# Nanobody mutations against bacterial ribosomal protein bS16

The target is the bacterial small ribosomal subunit protein bS16.

Target sequence: MAVKIRLARHGAKGKPFYRIVVADARSPRDGKFIDRVGTYDPRKEPSEIKVDAEKAREWLRKGAQPTDQVRNLLRISGVLEEQKG

Starting nanobody and first template, numbered sequentially along the chain: EVQLVESGGGLVQPGGSLRLSCAASGRSLSSYNMAWFRQAPGQEREFVAGIRSSDGRTLYADSVRGRFTNSRDNSKNTLYLQMNSLRAEDTAVYYCAAISPRRDSSGTIVTIDMYWGQGTLVTVSS

In silico complex, binder last:
Amino acid sequence: MAVKIRLARHGAKGKPFYRIVVADARSPRDGKFIDRVGTYDPRKEPSEIKVDAEKAREWLRKGAQPTDQVRNLLRISGVLEEQKG
Amino acid sequence: EVQLVESGGGLVQPGGSLRLSCAASGRSLSSYNMAWFRQAPGQEREFVAGIRSSDGRTLYADSVRGRFTNSRDNSKNTLYLQMNSLRAEDTAVYYCAAISPRRDSSGTIVTIDMYWGQGTLVTVSS
Repeated sequence: MAVKIRLARHGAKGKPFYRIVVADARSPRDGKFIDRVGTYDPRKEPSEIKVDAEKAREWLRKGAQPTDQVRNLLRISGVLEEQKG
Repeated sequence: EVQLVESGGGLVQPGGSLRLSCAASGRSLSSYNMAWFRQAPGQEREFVAGIRSSDGRTLYADSVRGRFTNSRDNSKNTLYLQMNSLRAEDTAVYYCAAISPRRDSSGTIVTIDMYWGQGTLVTVSS
């Protein structure tokens, strides 16, 4: 059973809003999820990501696999630092 | 407040190259983690490449790794994206982003602000 951390689109057509969710890899992108670790609101100025960093790190420690996009977002934001720096 | 202006987009044939520039003003680029994102028509804006200010490490989306090179010139306060071996699927508006974390009273990152340029169009077409 593969568990992913991915963006799930929420919000009206043309008004994107995303949840950063933990879900079974077989679940549809915007469907059922196990847990929520954050949100991404691209429509705010500046655009805003809110994140529960401890929860995100715990899921990663437990073997959840972020999508390429989520992995890079967590790394470029500073939430996920390289431990060997 | 940082202001970002992208340039260098255009029409190019598959297999070709372009270099994008992102000129910053108001603040030094070294104060931010910097990134390129892109958005194709009808699709979500996606991460392409980034540079972290803390260690200078570059990050790349899997779809561009080995073809794109992100760099910066601090003396010109400018971020660059060298795009080689371009493909039709690289067609998009490319955005420069400055990324600034906000921390709570305990020092934990809780919110990340992203400042965007206006974008530059890259079209890869025969």

All structures and outcomes here are computed, with the effects of mutations inferred from modelled interfaces rather than measured.

## Candidate 1

Mutating N to L at position 33, I to T at 109 and Y to A at 115 gives a large predicted loss. In the template, N33 in CDR1 hydrogen-bonds to the backbone of target I76, while CDR3 residue I109 rests on target G78 and V79, and Y115 on target P46. The candidate has no reliable pose, so the damage cannot be traced.

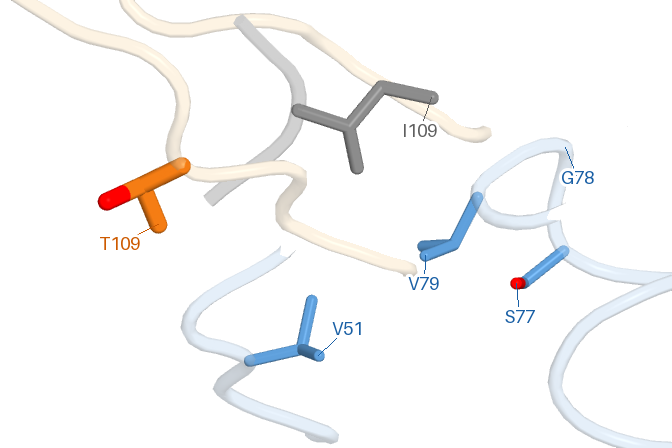
I to T at 109, overlaid on the template pose near target G78 and V79, with the old side chain gray, the new one orange and target residues blue. These views use one predicted model apiece and draw its polar contacts as dashes; the text counts only contacts that most of the models share.

## Candidate 2

A predicted loss follows from I to Y at position 112, D to H at 113 and M to H at 114. Backbone hydrogen bonds from this CDR3 stretch to target S47 and I49 survive, and Y112 adds contact with target V79. However, H114 lacks methionine's packing against S47 and I49, so a polar ring may suit that spot poorly.

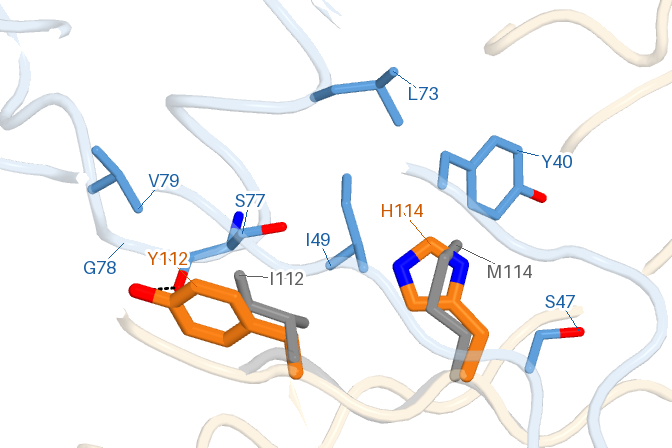
I to Y at 112 and M to H at 114, near target S47, I49, S77 and V79.

## Candidate 3

I to V at position 109 with M to F at 114 produces a predicted loss. The shorter V109 keeps target V79 but leaves G78. F114 makes the same contacts as methionine, so the cause is unclear.

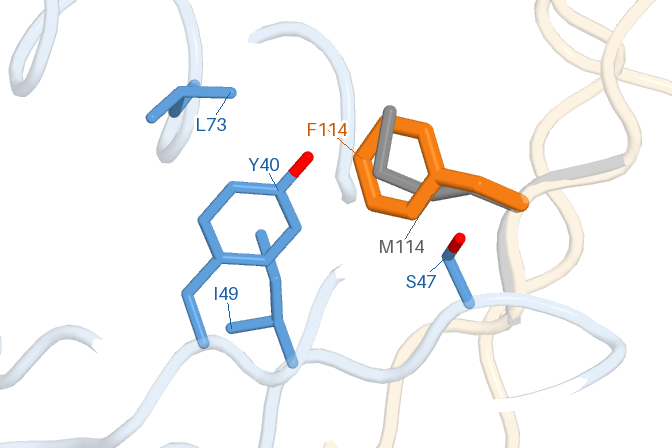
M to F at 114, near target Y40, S47, I49 and L73.

## Candidate 4

With A to G at position 35 and Y to F at 115, the predicted loss is large. G35 gives up a marginal contact with target I76, which framework F47 also leaves, while F115 still lies against target P46. These small changes do not readily explain so steep a drop.

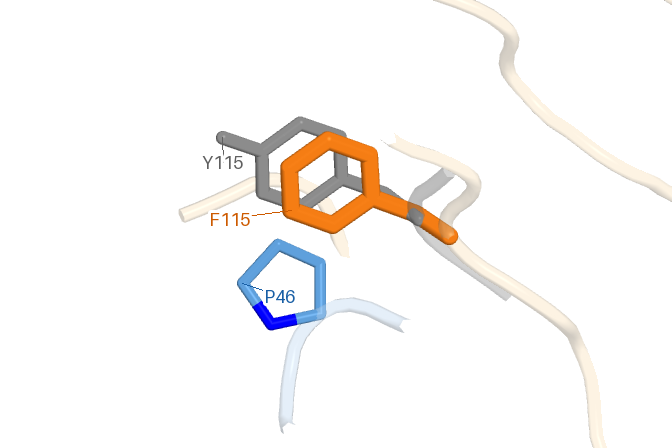
Y to F at 115, beside target P46.

## Candidate 5

I to V at position 99 and T to M at 108 leave the prediction essentially unchanged. V99 preserves CDR3 packing on target I76. Residue 108, which only grazed target A53, now forms a backbone hydrogen bond with it, to no net benefit. The template stays.

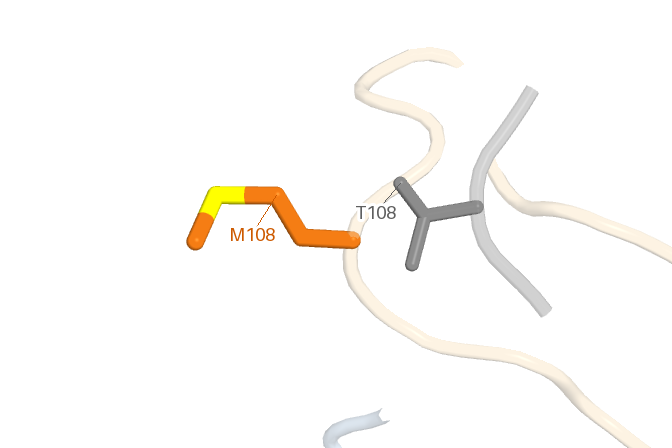
T to M at 108, with the old binder overlaid on the new pose.

## Candidate 6

The combination of A to G at position 35, I to P at 112 and D to G at 113 brings a large predicted loss. No dependable pose emerges. The backbone of I112 pairs with target I49, and proline, lacking an amide hydrogen, could disrupt that pairing. The glycines may also loosen the binder.

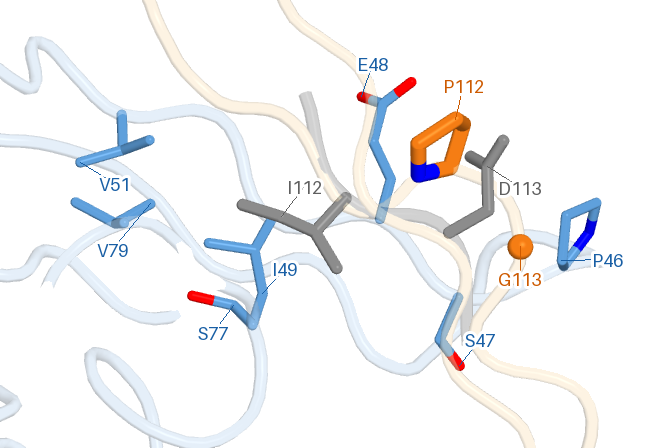
I to P at 112 and D to G at 113, overlaid on the template pose near target P46, E48 and I49.

## Candidate 7

I to P at position 112 and Y to F at 115 result in a large predicted loss. Again the binder cannot be placed with confidence. Proline opposite the target's I49 strand remains a suspect, but F115 was also part of an earlier large loss.

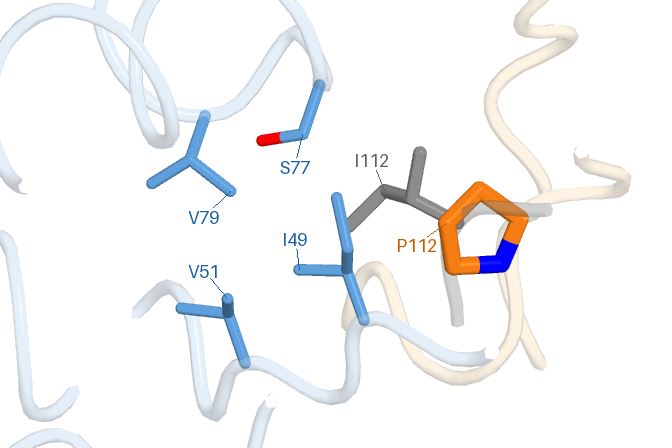
I to P at 112, near target I49, V51, S77 and V79.

## Candidate 8

A large predicted loss accompanies R to A at position 57, I to W at 99 and M to N at 114. The pose is too uncertain to read. Binder R57, in CDR2, had no stable contact to lose. Tryptophan might crowd target I76, and asparagine removes hydrophobic surface beside target I49.

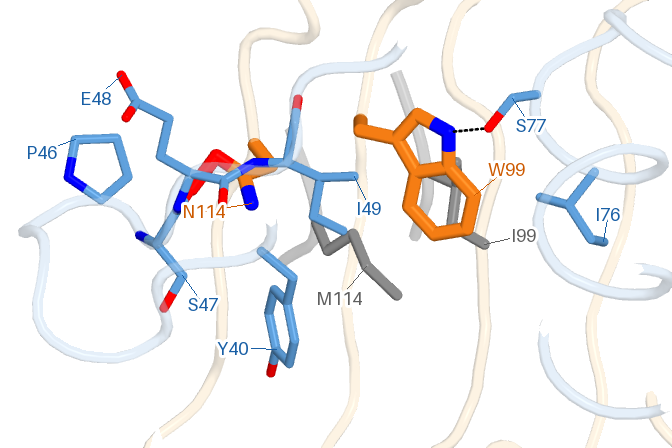
M to N at 114 and I to W at 99, near target S47, I49 and I76.

## Candidate 9

T to N at position 108 and D to Y at 113 yield a predicted gain. D113 sat near the like charge of target E48, whereas Y113 packs against both P46 and E48, plausibly replacing repulsion with useful contact. N108 only brushes target E54 and R57. Salt bridges also appear from binder D62 to target R71 and from binder R103 to target E81. This candidate becomes the template.

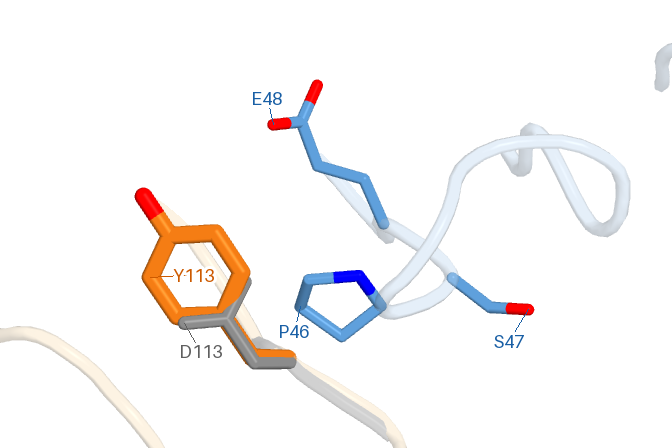
D to Y at 113, near target P46, S47 and E48.

## Candidate 10

The prediction holds level with R to Y at position 57 and I to Y at 112. Y57 settles against target E82. Y112 keeps its backbone bond but trades packing on target I49 and V51 for G78 and V79, from which binder I109 moves away. Contacts seem merely redistributed, and the template stays.

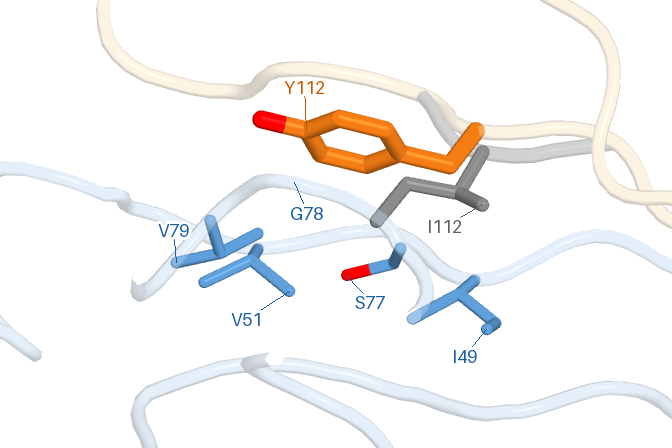
I to Y at 112, near target I49, V51, S77, G78 and V79.

## Candidate 11

N to L at position 33 and R to T at 57 lead to a predicted loss. L33 retains neither asparagine's hydrogen bond nor its packing at target I76, and T57 finds no lasting partner. Framework F37 and D62 also release target L73 and D68, respectively. Leucine's shape may fit poorly here.

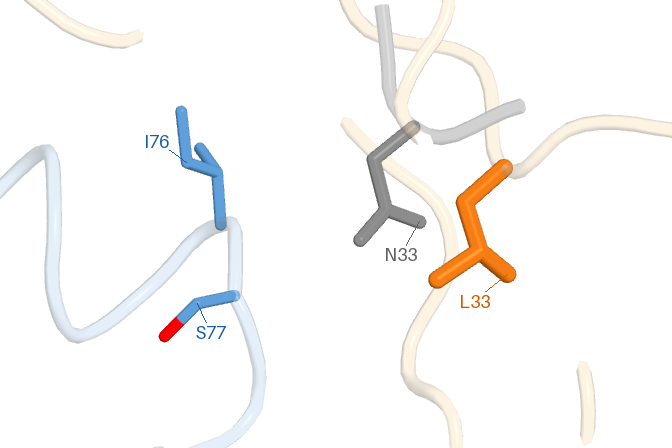
N to L at 33, near target I76 and S77.

## Candidate 12

Changing R to Y at position 57 and T to K at 111 makes no appreciable predicted difference. K111 adds a salt bridge to target E48 and packing on K50, while Y57 only skims the target. Binder R103 loses its bridge to target E81, perhaps cancelling the benefit. The template stays.

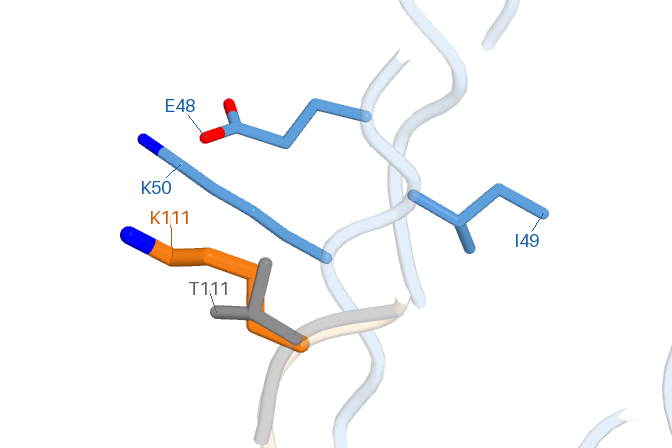
T to K at 111, near target E48, I49 and K50.

## Candidate 13

A predicted gain comes with S to R at position 54 and V to S at 110. In CDR2, serine had no steady contact, but the long, positive R54 reaches target E81. S110 keeps the backbone bond to target V51, which evidently does not require valine. Binder N108 now packs on target E54, although the bridges from binder D62 and R103 lapse. Both mutations enter the template.

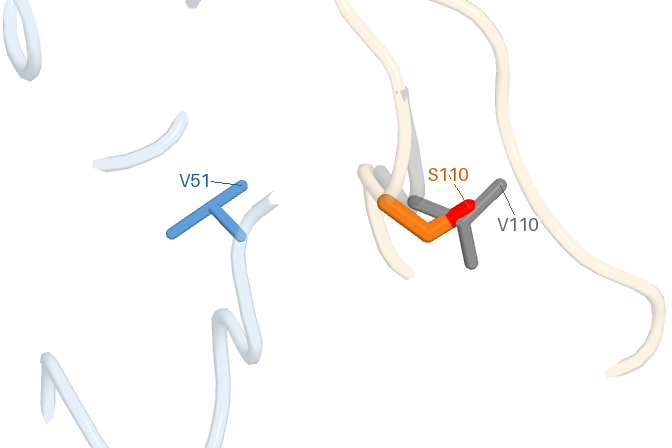
V to S at 110, beside target V51.

## Candidate 14

N to V at position 33, R to L at 57 and I to V at 109 deliver a predicted gain. V33 forgoes the hydrogen bond but, unlike leucine, stays against target I76. L57, formerly a peripheral arginine, joins it as binder F47 and I99 withdraw, suggesting a better hydrophobic fit around I76. V109 holds target G78 and V79, and binder R103 regains target E81. All three mutations carry forward.

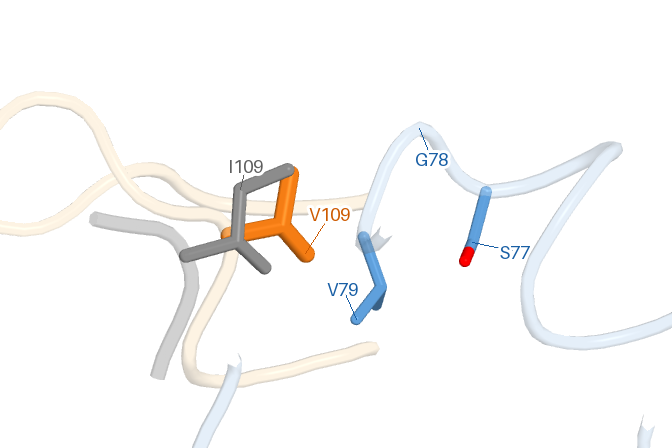
I to V at 109, near target S77, G78 and V79.

## Candidate 15

R to K at position 103 with G to R at 107 causes a large predicted loss. Neither new CDR3 residue holds a contact, though G107 had grazed target Q83. Target E81 loses its salt bridges to both residue 103 and binder R52. Lysine may not reproduce arginine's geometry, or replacing glycine may distort the loop.

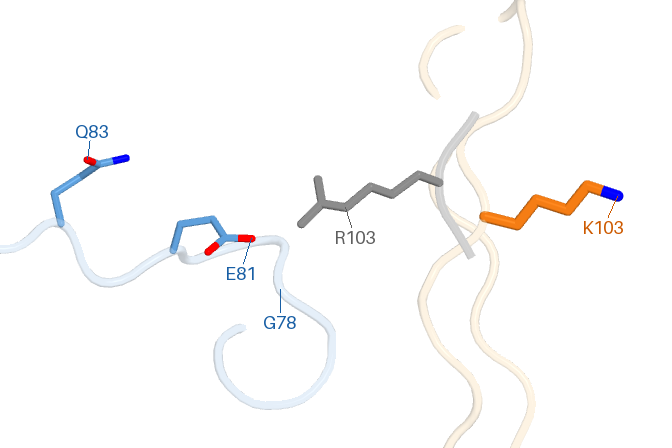
R to K at 103, near target G78, E81 and Q83.

## Candidate 16

For N to R at position 108, S to T at 110 and M to F at 114, the outcome is a predicted loss. R108 gains a salt bridge to target E54 but replaces a hydrogen bond to target R57 with a like-charge approach. T110 keeps its backbone bond, and F114 adds packing on target L73. Repulsion could be responsible, though F114 also appeared in an earlier loss.

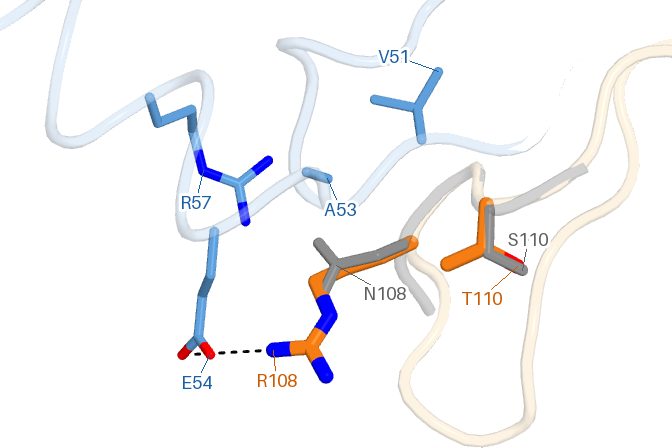
N to R at 108 and S to T at 110, near target V51, A53, E54 and R57.

## Candidate 17

V to F at position 33, S to E at 110 and T to E at 111 register a large predicted loss. No trustworthy pose remains. Phenylalanine may be too bulky for the spot V33 occupies on target I76, and the glutamates add negative charge along the strand bearing target E48.

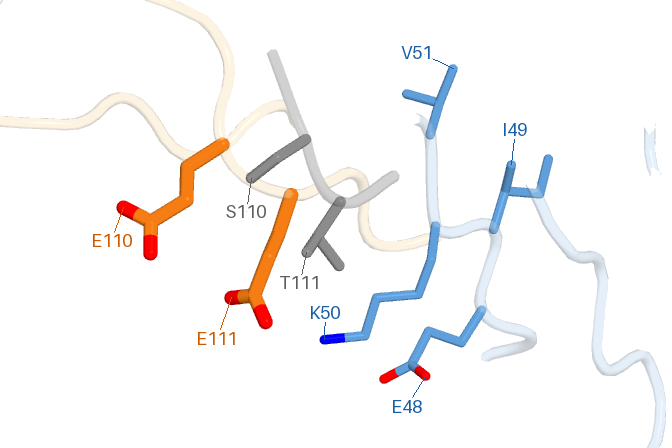
S to E at 110 and T to E at 111, overlaid on the template pose near target E48, K50 and V51.

## Final design and target preferences

The best design is candidate 14, a large predicted gain over the start with a confidently modelled interface. It carries V33, R54, L57, N108, V109, S110 and Y113.

Final sequence: EVQLVESGGGLVQPGGSLRLSCAASGRSLSSYVMAWFRQAPGQEREFVAGIRSRDGLTLYADSVRGRFTNSRDNSKNTLYLQMNSLRAEDTAVYYCAAISPRRDSSGNVSTIYMYWGQGTLVTVSS

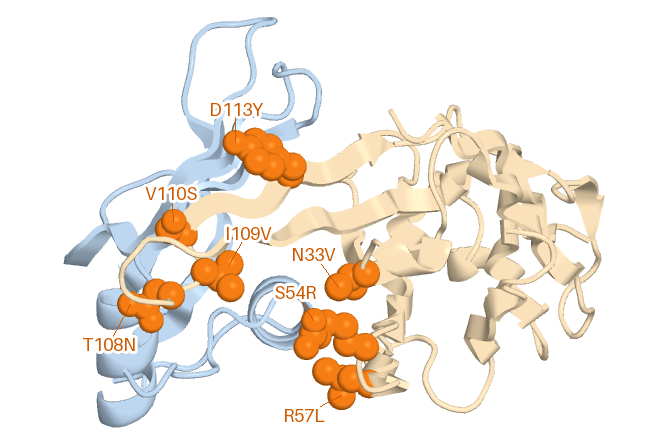
The final complex, with the target pale blue, the binder pale orange and side chains that differ from the start as orange spheres.

Because mutations were always combined, individual preferences are inferences. The predictions favor a CDR3 whose backbone at 110, 112 and 114 pairs with target V51, I49 and S47. Serine suffices at 110, while hydrophobic I112 and M114 cover I49. Tyrosines at 113 and 115 lie against target P46, and uncharged N108 suits target R57.

Around target I76, the predictions favor aliphatic side chains at binder 33, 57 and 59, with V109 covering nearby G78 and V79. Target E81 suits arginines: binder R52 and R103 bridge to it in the final model, where R54 no longer does. Framework E44, F47, D62 and W116 add hydrogen bonds to target Y18, Q69, D68 and S47, respectively.

The predictions argue against proline at 112, acidic side chains near target E48, and leucine or phenylalanine at 33. Replacing M114, Y115 or A35, or altering R103 and G107 together, also appeared only in predicted losses.